# Substitutions in a nanobody against a Clostridium CARDB domain-containing protein

The target, a CARDB domain-containing protein from Clostridium (possibly one domain of it): MYVIPQVLPTIFVVNKSDQDLEDIFITIEDYRAKDPKIKKIKCGDTKTISIYNRGYAGTKALYLYHYDKNNVKHQYIIYDQMTAGYCNNIRVLITSVDKTGSLHFSVTLDYDNTRTH

The starting nanobody, numbered sequentially rather than by an antibody scheme: EVQLVESGGGLVQPGGSLRLSCAASGFKFSTFIMAWFRQAPGKEREGVSGIITSSGSTYYADSVKGRFTISSDNAKNTVYLQMNSLRPEDTAVYYCARLYSTTYVNLSAREVAYWGKGTLVTVSS

This is the structural model for those sequences.
Amino acid sequence: MYVIPQVLPTIFVVNKSDQDLEDIFITIEDYRAKDPKIKKIKCGDTKTISIYNRGYAGTKALYLYHYDKNNVKHQYIIYDQMTAGYCNNIRVLITSVDKTGSLHFSVTLDYDNTRTH
Amino acid sequence: EVQLVESGGGLVQPGGSLRLSCAASGFKFSTFIMAWFRQAPGKEREGVSGIITSSGSTYYADSVKGRFTISSDNAKNTVYLQMNSLRPEDTAVYYCARLYSTTYVNLSAREVAYWGKGTLVTVSS
Repeated sequence: MYVIPQVLPTIFVVNKSDQDLEDIFITIEDYRAKDPKIKKIKCGDTKTISIYNRGYAGTKALYLYHYDKNNVKHQYIIYDQMTAGYCNNIRVLITSVDKTGSLHFSVTLDYDNTRTH
Repeated sequence: EVQLVESGGGLVQPGGSLRLSCAASGFKFSTFIMAWFRQAPGKEREGVSGIITSSGSTYYADSVKGRFTISSDNAKNTVYLQMNSLRPEDTAVYYCARLYSTTYVNLSAREVAYWGKGTLVTVSS
């Protein structure tokens, strides 16, 4: 029996904001399948989600998005070097949601790369 | 690696025009929102205009609507601000900016991921 190591990236979405988050989507540039969605992340909770990142050449952007109360899309690049077969964990720490529906967050990779919004 | 370099600032009389340019490098220009901000002496940076480079959709602060026009040349990785009918209150350092969001223009300074170094515009007799 052969056990294959982790072959898809796992995105950890950590809700450190003061409100519940609903309908958080993950997608890749030019993604051909239904975007994975986290239905709800209670205040203080963490949810995980994976995305299929194969069948393309080069690098693509990985996005996180949600819709505000006016159904306007707020989309962010959370990792911009996604090669087919990338499989390291990506941690998105959401620290607040402002009145316009904009998310504020930082991103950490398994290898200690942090980007803050 | 991300660089935003503004040019085109200078001294102009009230009622005059200037065109600012921002040359961008180090990222895939067509996937981001680009914006102009300005900071007058003694004031906080304020949003002036934004453009969603992928769609060409444009956004303006009320104080500049009808006088300023933002545009981009995606082939040249360049964003422009055409400023017409300039007023003394438009005197400021103008900054090119790249926003965190790729789809929603929020002209608050906290939404800016990268700032240019700025170019001075002085509107005076």

All structures and binding outcomes here come from computation, and none has been measured.

## S101T + Y114I

What happens when the nanobody's CDR3 loop takes S101T + Y114I? The mutant comes out far behind the starting design in the prediction, with no reliable placement on the target. Ser101 originally hydrogen-bonds to the backbone of target Gln75 and rests against target Tyr76, while Tyr114 only grazes target Arg115. Threonine's extra methyl may crowd that strand, but either substitution could be responsible.

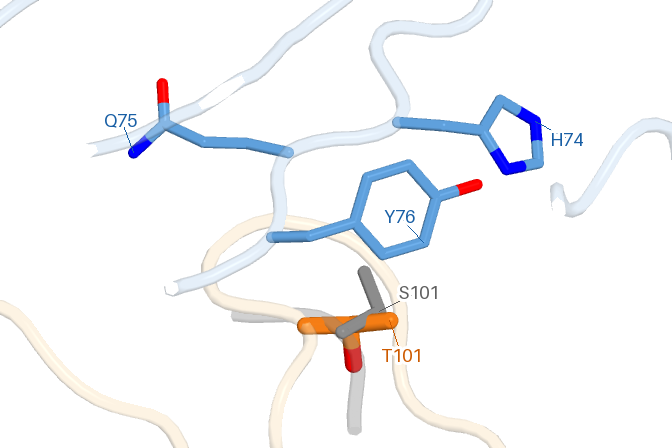
S101T beside target His74, Gln75 and Tyr76, with the old side chain gray, the new one orange and target residues blue. Each close-up shows one of several predicted models, with close polar atoms joined by dashes; the text counts only contacts that most of the models share.

## R110L

Can leucine stand in for CDR3's Arg110? R110L is a poorer predicted binder than the starting design. Arginine lies against target His104, whereas the mutant has no dependable pose. Leucine may lack the reach or polar tip this site suits.

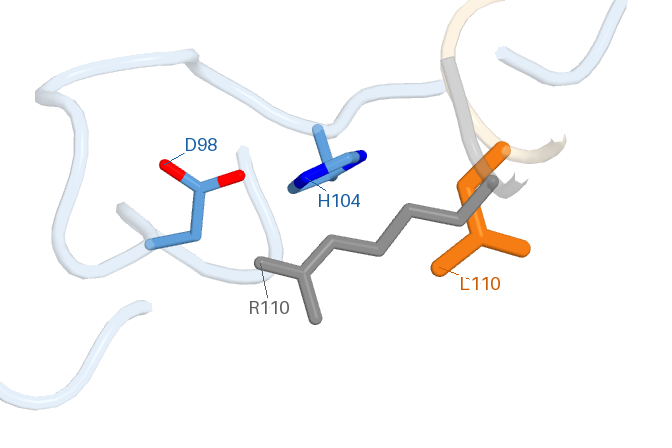
R110L with target Asp98 and His104.

## T31L

How does T31L, in CDR1, fare? It comes out far ahead in the prediction and becomes the working design. Thr31 only brushes target Tyr63 and Ile77, but leucine settles against target Glu29 and Ile77, suggesting that a longer nonpolar side chain fills spare room.

Nanobody Lys28 also gains a hydrogen bond to the backbone of target Thr59. Nanobody Tyr100 loses its hydrogen bond to target Thr116 and its packing on His117, and nanobody Glu111 loses its bond to target His104.

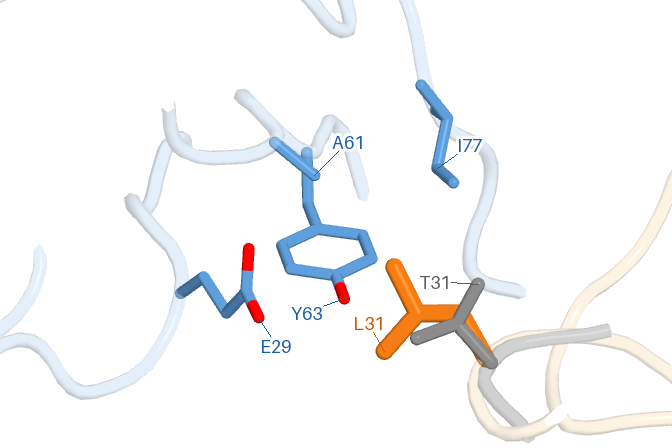
T31L among target Glu29, Ala61, Tyr63 and Ile77.

## Y100P

What does proline do at CDR3 position 100? Y100P scores below the working design. Tyrosine leans on target Tyr76, while proline merely skims target Gln75, Tyr76 and Ile77. The lost aromatic packing probably outweighs a hydrogen bond gained between nanobody Asn106 and target Ser102.

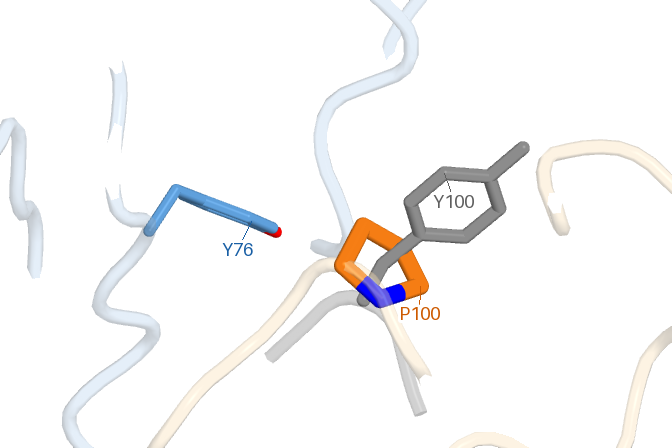
Y100P next to target Tyr76.

## F32S + S101W

What if CDR1 takes F32S while CDR3 takes S101W? The mutant is a much poorer predicted binder and cannot be placed with confidence. Serine removes the ring covering target Ile77, and tryptophan adds bulk where Ser101 bonds to the backbone of target Gln75. Either could be costly.

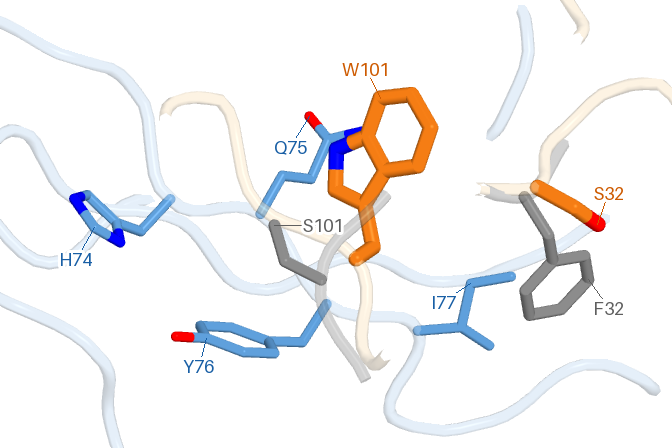
F32S + S101W laid onto the earlier pose, with target His74, Gln75, Tyr76 and Ile77.

## T103Y

How does tyrosine compare with CDR3's Thr103? T103Y scores far below the working design. Threonine hydrogen-bonds to the backbone of target Lys73 and Gln75, and the mutant finds no convincing pose. Tyrosine's hydroxyl probably sits too far out to take over that role.

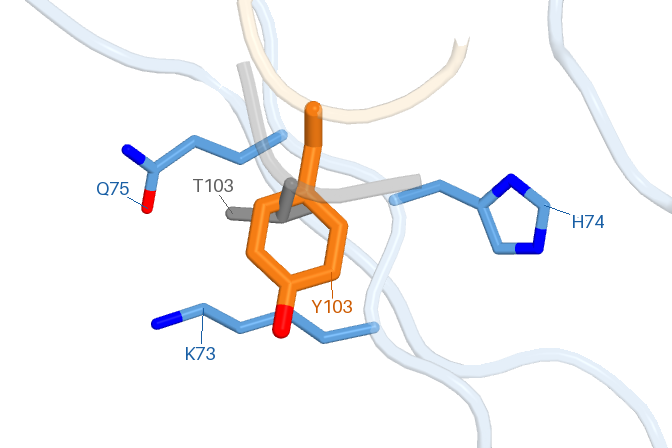
T103Y alongside target Lys73, His74 and Gln75.

## A109P + E111A

What follows from A109P + E111A in CDR3? The mutant is a better predicted binder, and both substitutions join T31L in the working design. Glu111 hydrogen-bonds to target Ser102 but sits near the like-charged target Asp98, while alanine makes no lasting contact. Position 109 has no stable contact before or after. Charge relief or a stiffer loop could help, and the two are not separated.

Elsewhere, nanobody Phe32 and Arg98 engage target Asp80 through packing and a salt bridge, respectively, and nanobody Tyr100 pairs backbones with target Ile77. Nanobody Thr103 stops packing against target Gln75, and Tyr104 leaves target Val72 and His74.

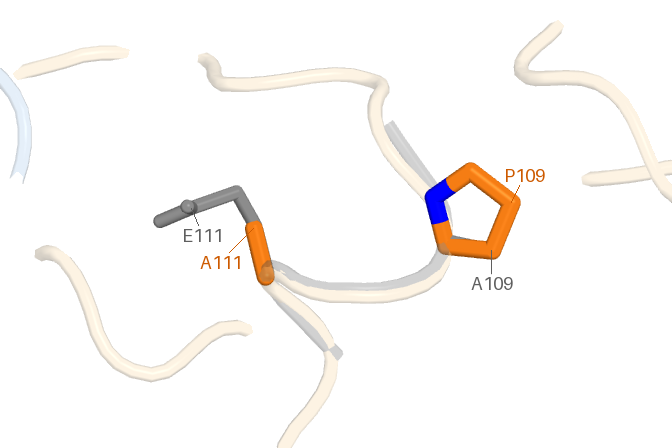
A109P + E111A, with the old binder laid onto the new pose and no target residue near enough to draw.

## L31T + I33A

What does L31T + I33A do to CDR1? The mutant falls far behind in the prediction, with its placement uncertain. Restoring threonine removes the leucine that meets target Ile77, which fits the earlier gain from T31L. Ile33 has no persistent target contact but may support the loops, so alanine could contribute too.

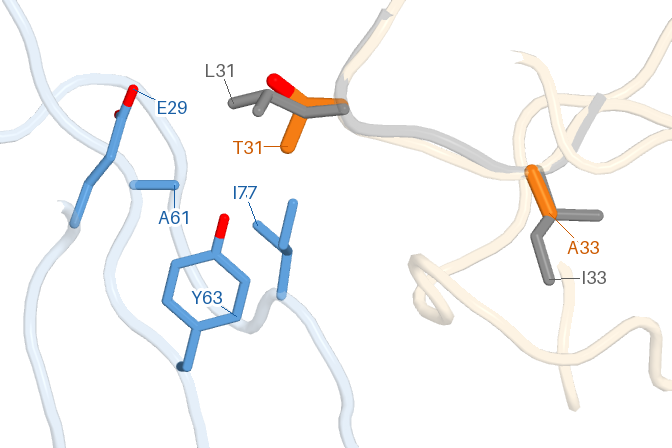
L31T + I33A laid onto the earlier pose, with target Glu29, Ala61, Tyr63 and Ile77.

## F32L + T103V

Does the nanobody tolerate F32L + T103V? The mutant scores far below the working design and yields no trustworthy pose. Leucine replaces a ring lying on target Ile77 and Asp80, and valine lacks a hydroxyl for the backbone of target Gln75. This mutant alone cannot apportion the loss.

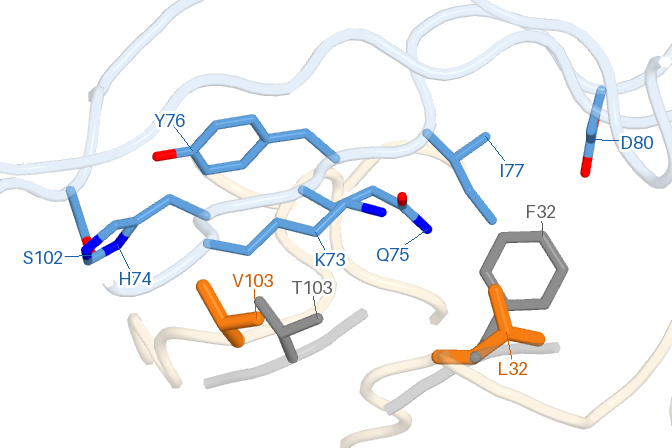
F32L + T103V with target Lys73 through Ile77, Asp80 and Ser102.

## Y104V

What changes with valine at CDR3 position 104? Y104V is a much poorer predicted binder. Tyrosine rests on target Thr100, whereas the shorter valine meets target His74. Nanobody Phe32 loses target Asp80, and nanobody Tyr100 loses target Tyr76 and Val107. Although nanobody Thr103 regains packing with target Gln75 and Asn106 bonds to target Ser102, the large ring seems to help seat the wider interface.

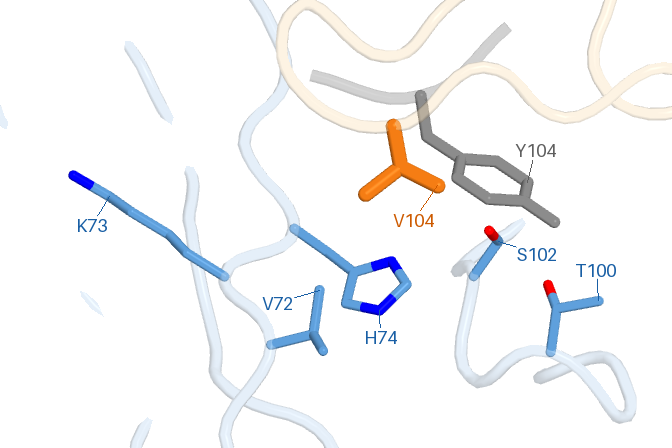
Y104V amid target Val72, Lys73, His74, Thr100 and Ser102.

## R98H + R110T

How does CDR3 respond to R98H + R110T? The prediction puts the mutant far behind, without a settled pose. In the working design, Arg98 forms a salt bridge with target Asp80, and Arg110 hydrogen-bonds to target Thr95 while lying on His104. Both replacements are shorter and largely uncharged, so either could matter.

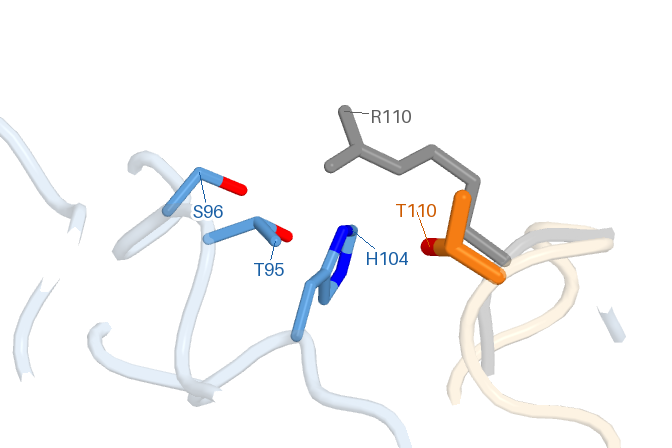
R110T laid onto the earlier pose, with target Thr95, Ser96 and His104.

## T103V

What does T103V do alone? It scores far below the working design, with no reliable placement. Valine nearly matches threonine in shape, so the likely cause is the missing hydroxyl and its bond to the backbone of target Gln75.

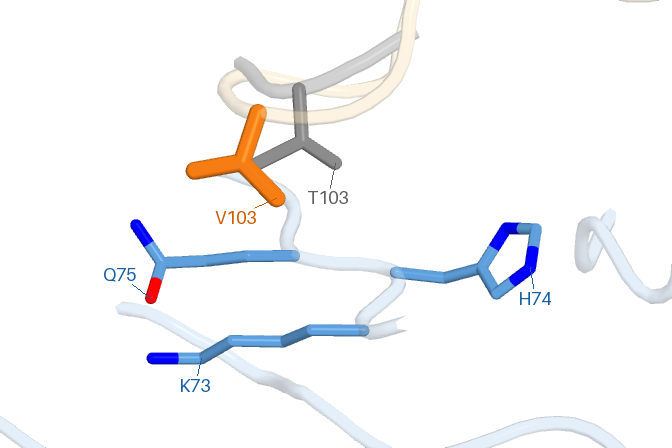
T103V near target Lys73, His74 and Gln75.

## F32L

And F32L alone? This mutant is also a much poorer predicted binder. Phenylalanine covers target Ile77 and Asp80, but leucine only grazes Ile77. Nanobody Tyr104 picks up target His74, yet Lys28, Leu31 and Tyr100 lose their respective contacts with target Glu29, Ile77 and Val107. The broad, flat ring appears to steady its neighbours.

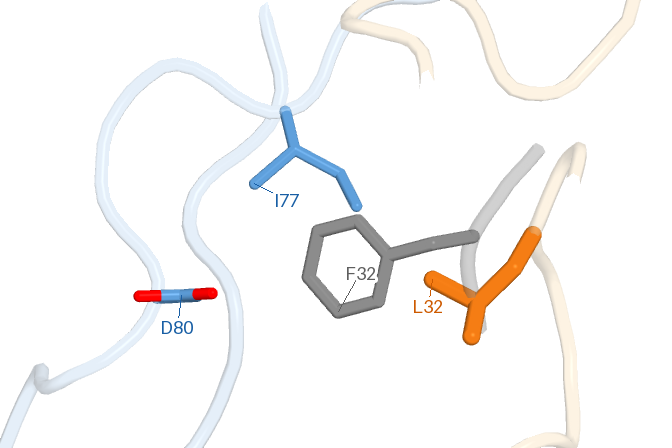
F32L facing target Ile77 and Asp80.

## F32L + Y104L

What happens under F32L + Y104L? The mutant comes out far behind in the prediction, and its pose is unresolved. The nanobody gives up the rings that meet target Ile77, Asp80 and Thr100. Since F32L is costly alone, the effect of Y104L stays unclear.

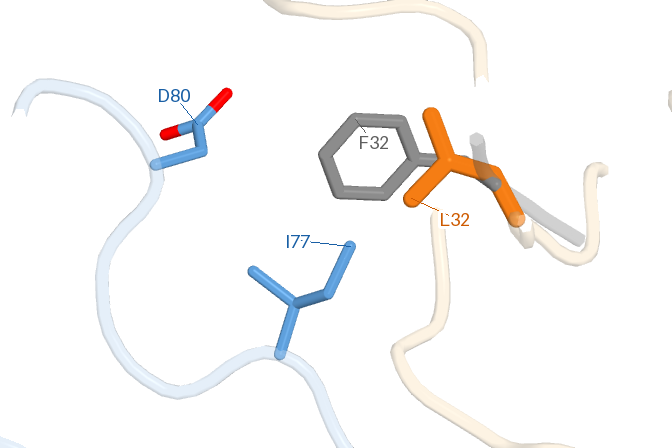
F32L laid onto the earlier pose, with target Ile77 and Asp80.

## Y104F + R110I

How does Y104F + R110I fare in CDR3? It scores far below the working design and lacks a credible pose. Phenylalanine keeps the ring that meets target Thr100 but drops the hydroxyl, while isoleucine cannot reproduce arginine's hydrogen bond to target Thr95. The R110L result makes position 110 a suspect without clearing Y104F.

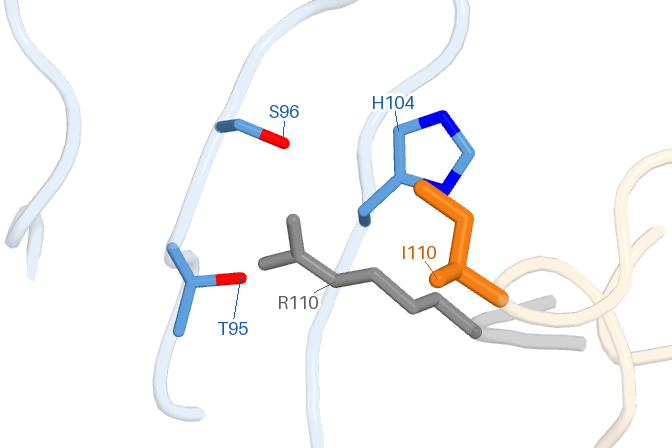
R110I by target Thr95, Ser96 and His104.

## F32M + T103L

Do longer nonpolar side chains, F32M + T103L, suit these sites? The mutant is a far poorer predicted binder, again without a dependable placement. Methionine offers no flat face to target Ile77 and Asp80, and leucine no hydroxyl to target Gln75. Both fit earlier losses, though neither is isolated.

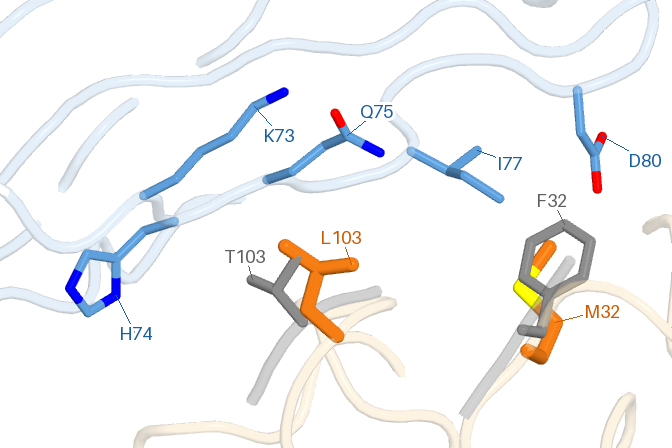
F32M + T103L with target Lys73, His74, Gln75, Ile77 and Asp80.

## R98H

What does R98H do by itself? The mutant lands far behind in the prediction and cannot be confidently positioned. Histidine is shorter than arginine and mostly neutral, so it probably cannot sustain the salt bridge to target Asp80.

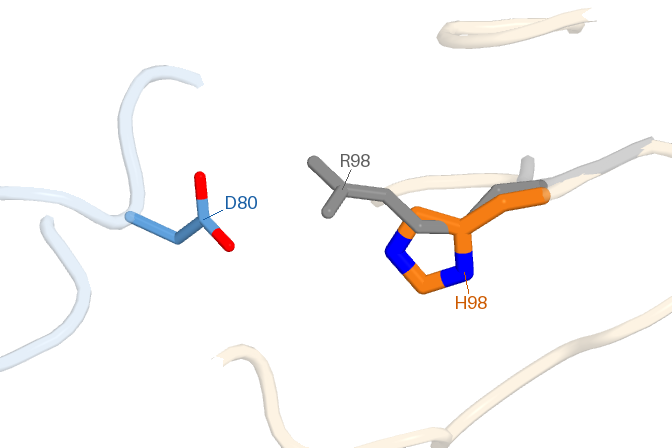
R98H laid onto the earlier pose, with target Asp80.

## The resulting design

The best design overall carries T31L + A109P + E111A. It is a far better predicted binder than the start, with moderate confidence in its modelled interface.

Its sequence: EVQLVESGGGLVQPGGSLRLSCAASGFKFSLFIMAWFRQAPGKEREGVSGIITSSGSTYYADSVKGRFTISSDNAKNTVYLQMNSLRPEDTAVYYCARLYSTTYVNLSPRAVAYWGKGTLVTVSS

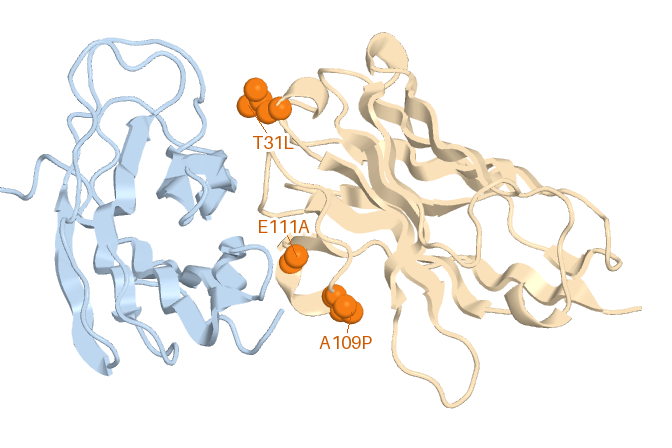
The whole final complex, with the target pale blue, the nanobody pale orange and the substituted side chains as orange spheres.

## What this target wants from a binder

The predictions favor a CDR3 that hydrogen-bonds along the target strand from Gln75 to Ile77, using nanobody residues 100 to 103. Position 103 appears to need threonine's short reach and hydroxyl. Nanobody Thr102 is untested, and Ser101 is changed only in pairs.

Packing comes from nanobody Leu31 and the Phe32 ring over target Ile77, from Tyr100 against target Tyr76, Phe105 and Val107, and from Tyr104 against target Thr100. Long, basic side chains suit the flanks: nanobody Arg98 for target Asp80, Arg110 for target Thr95 and His104, and the untested Lys28 for target Glu29.

The predictions also favor Pro109 with Ala111, a pair that removes a negative charge near target Asp98. They argue against shrinking the aromatic residues, shortening either arginine, or making position 103 bulky or nonpolar.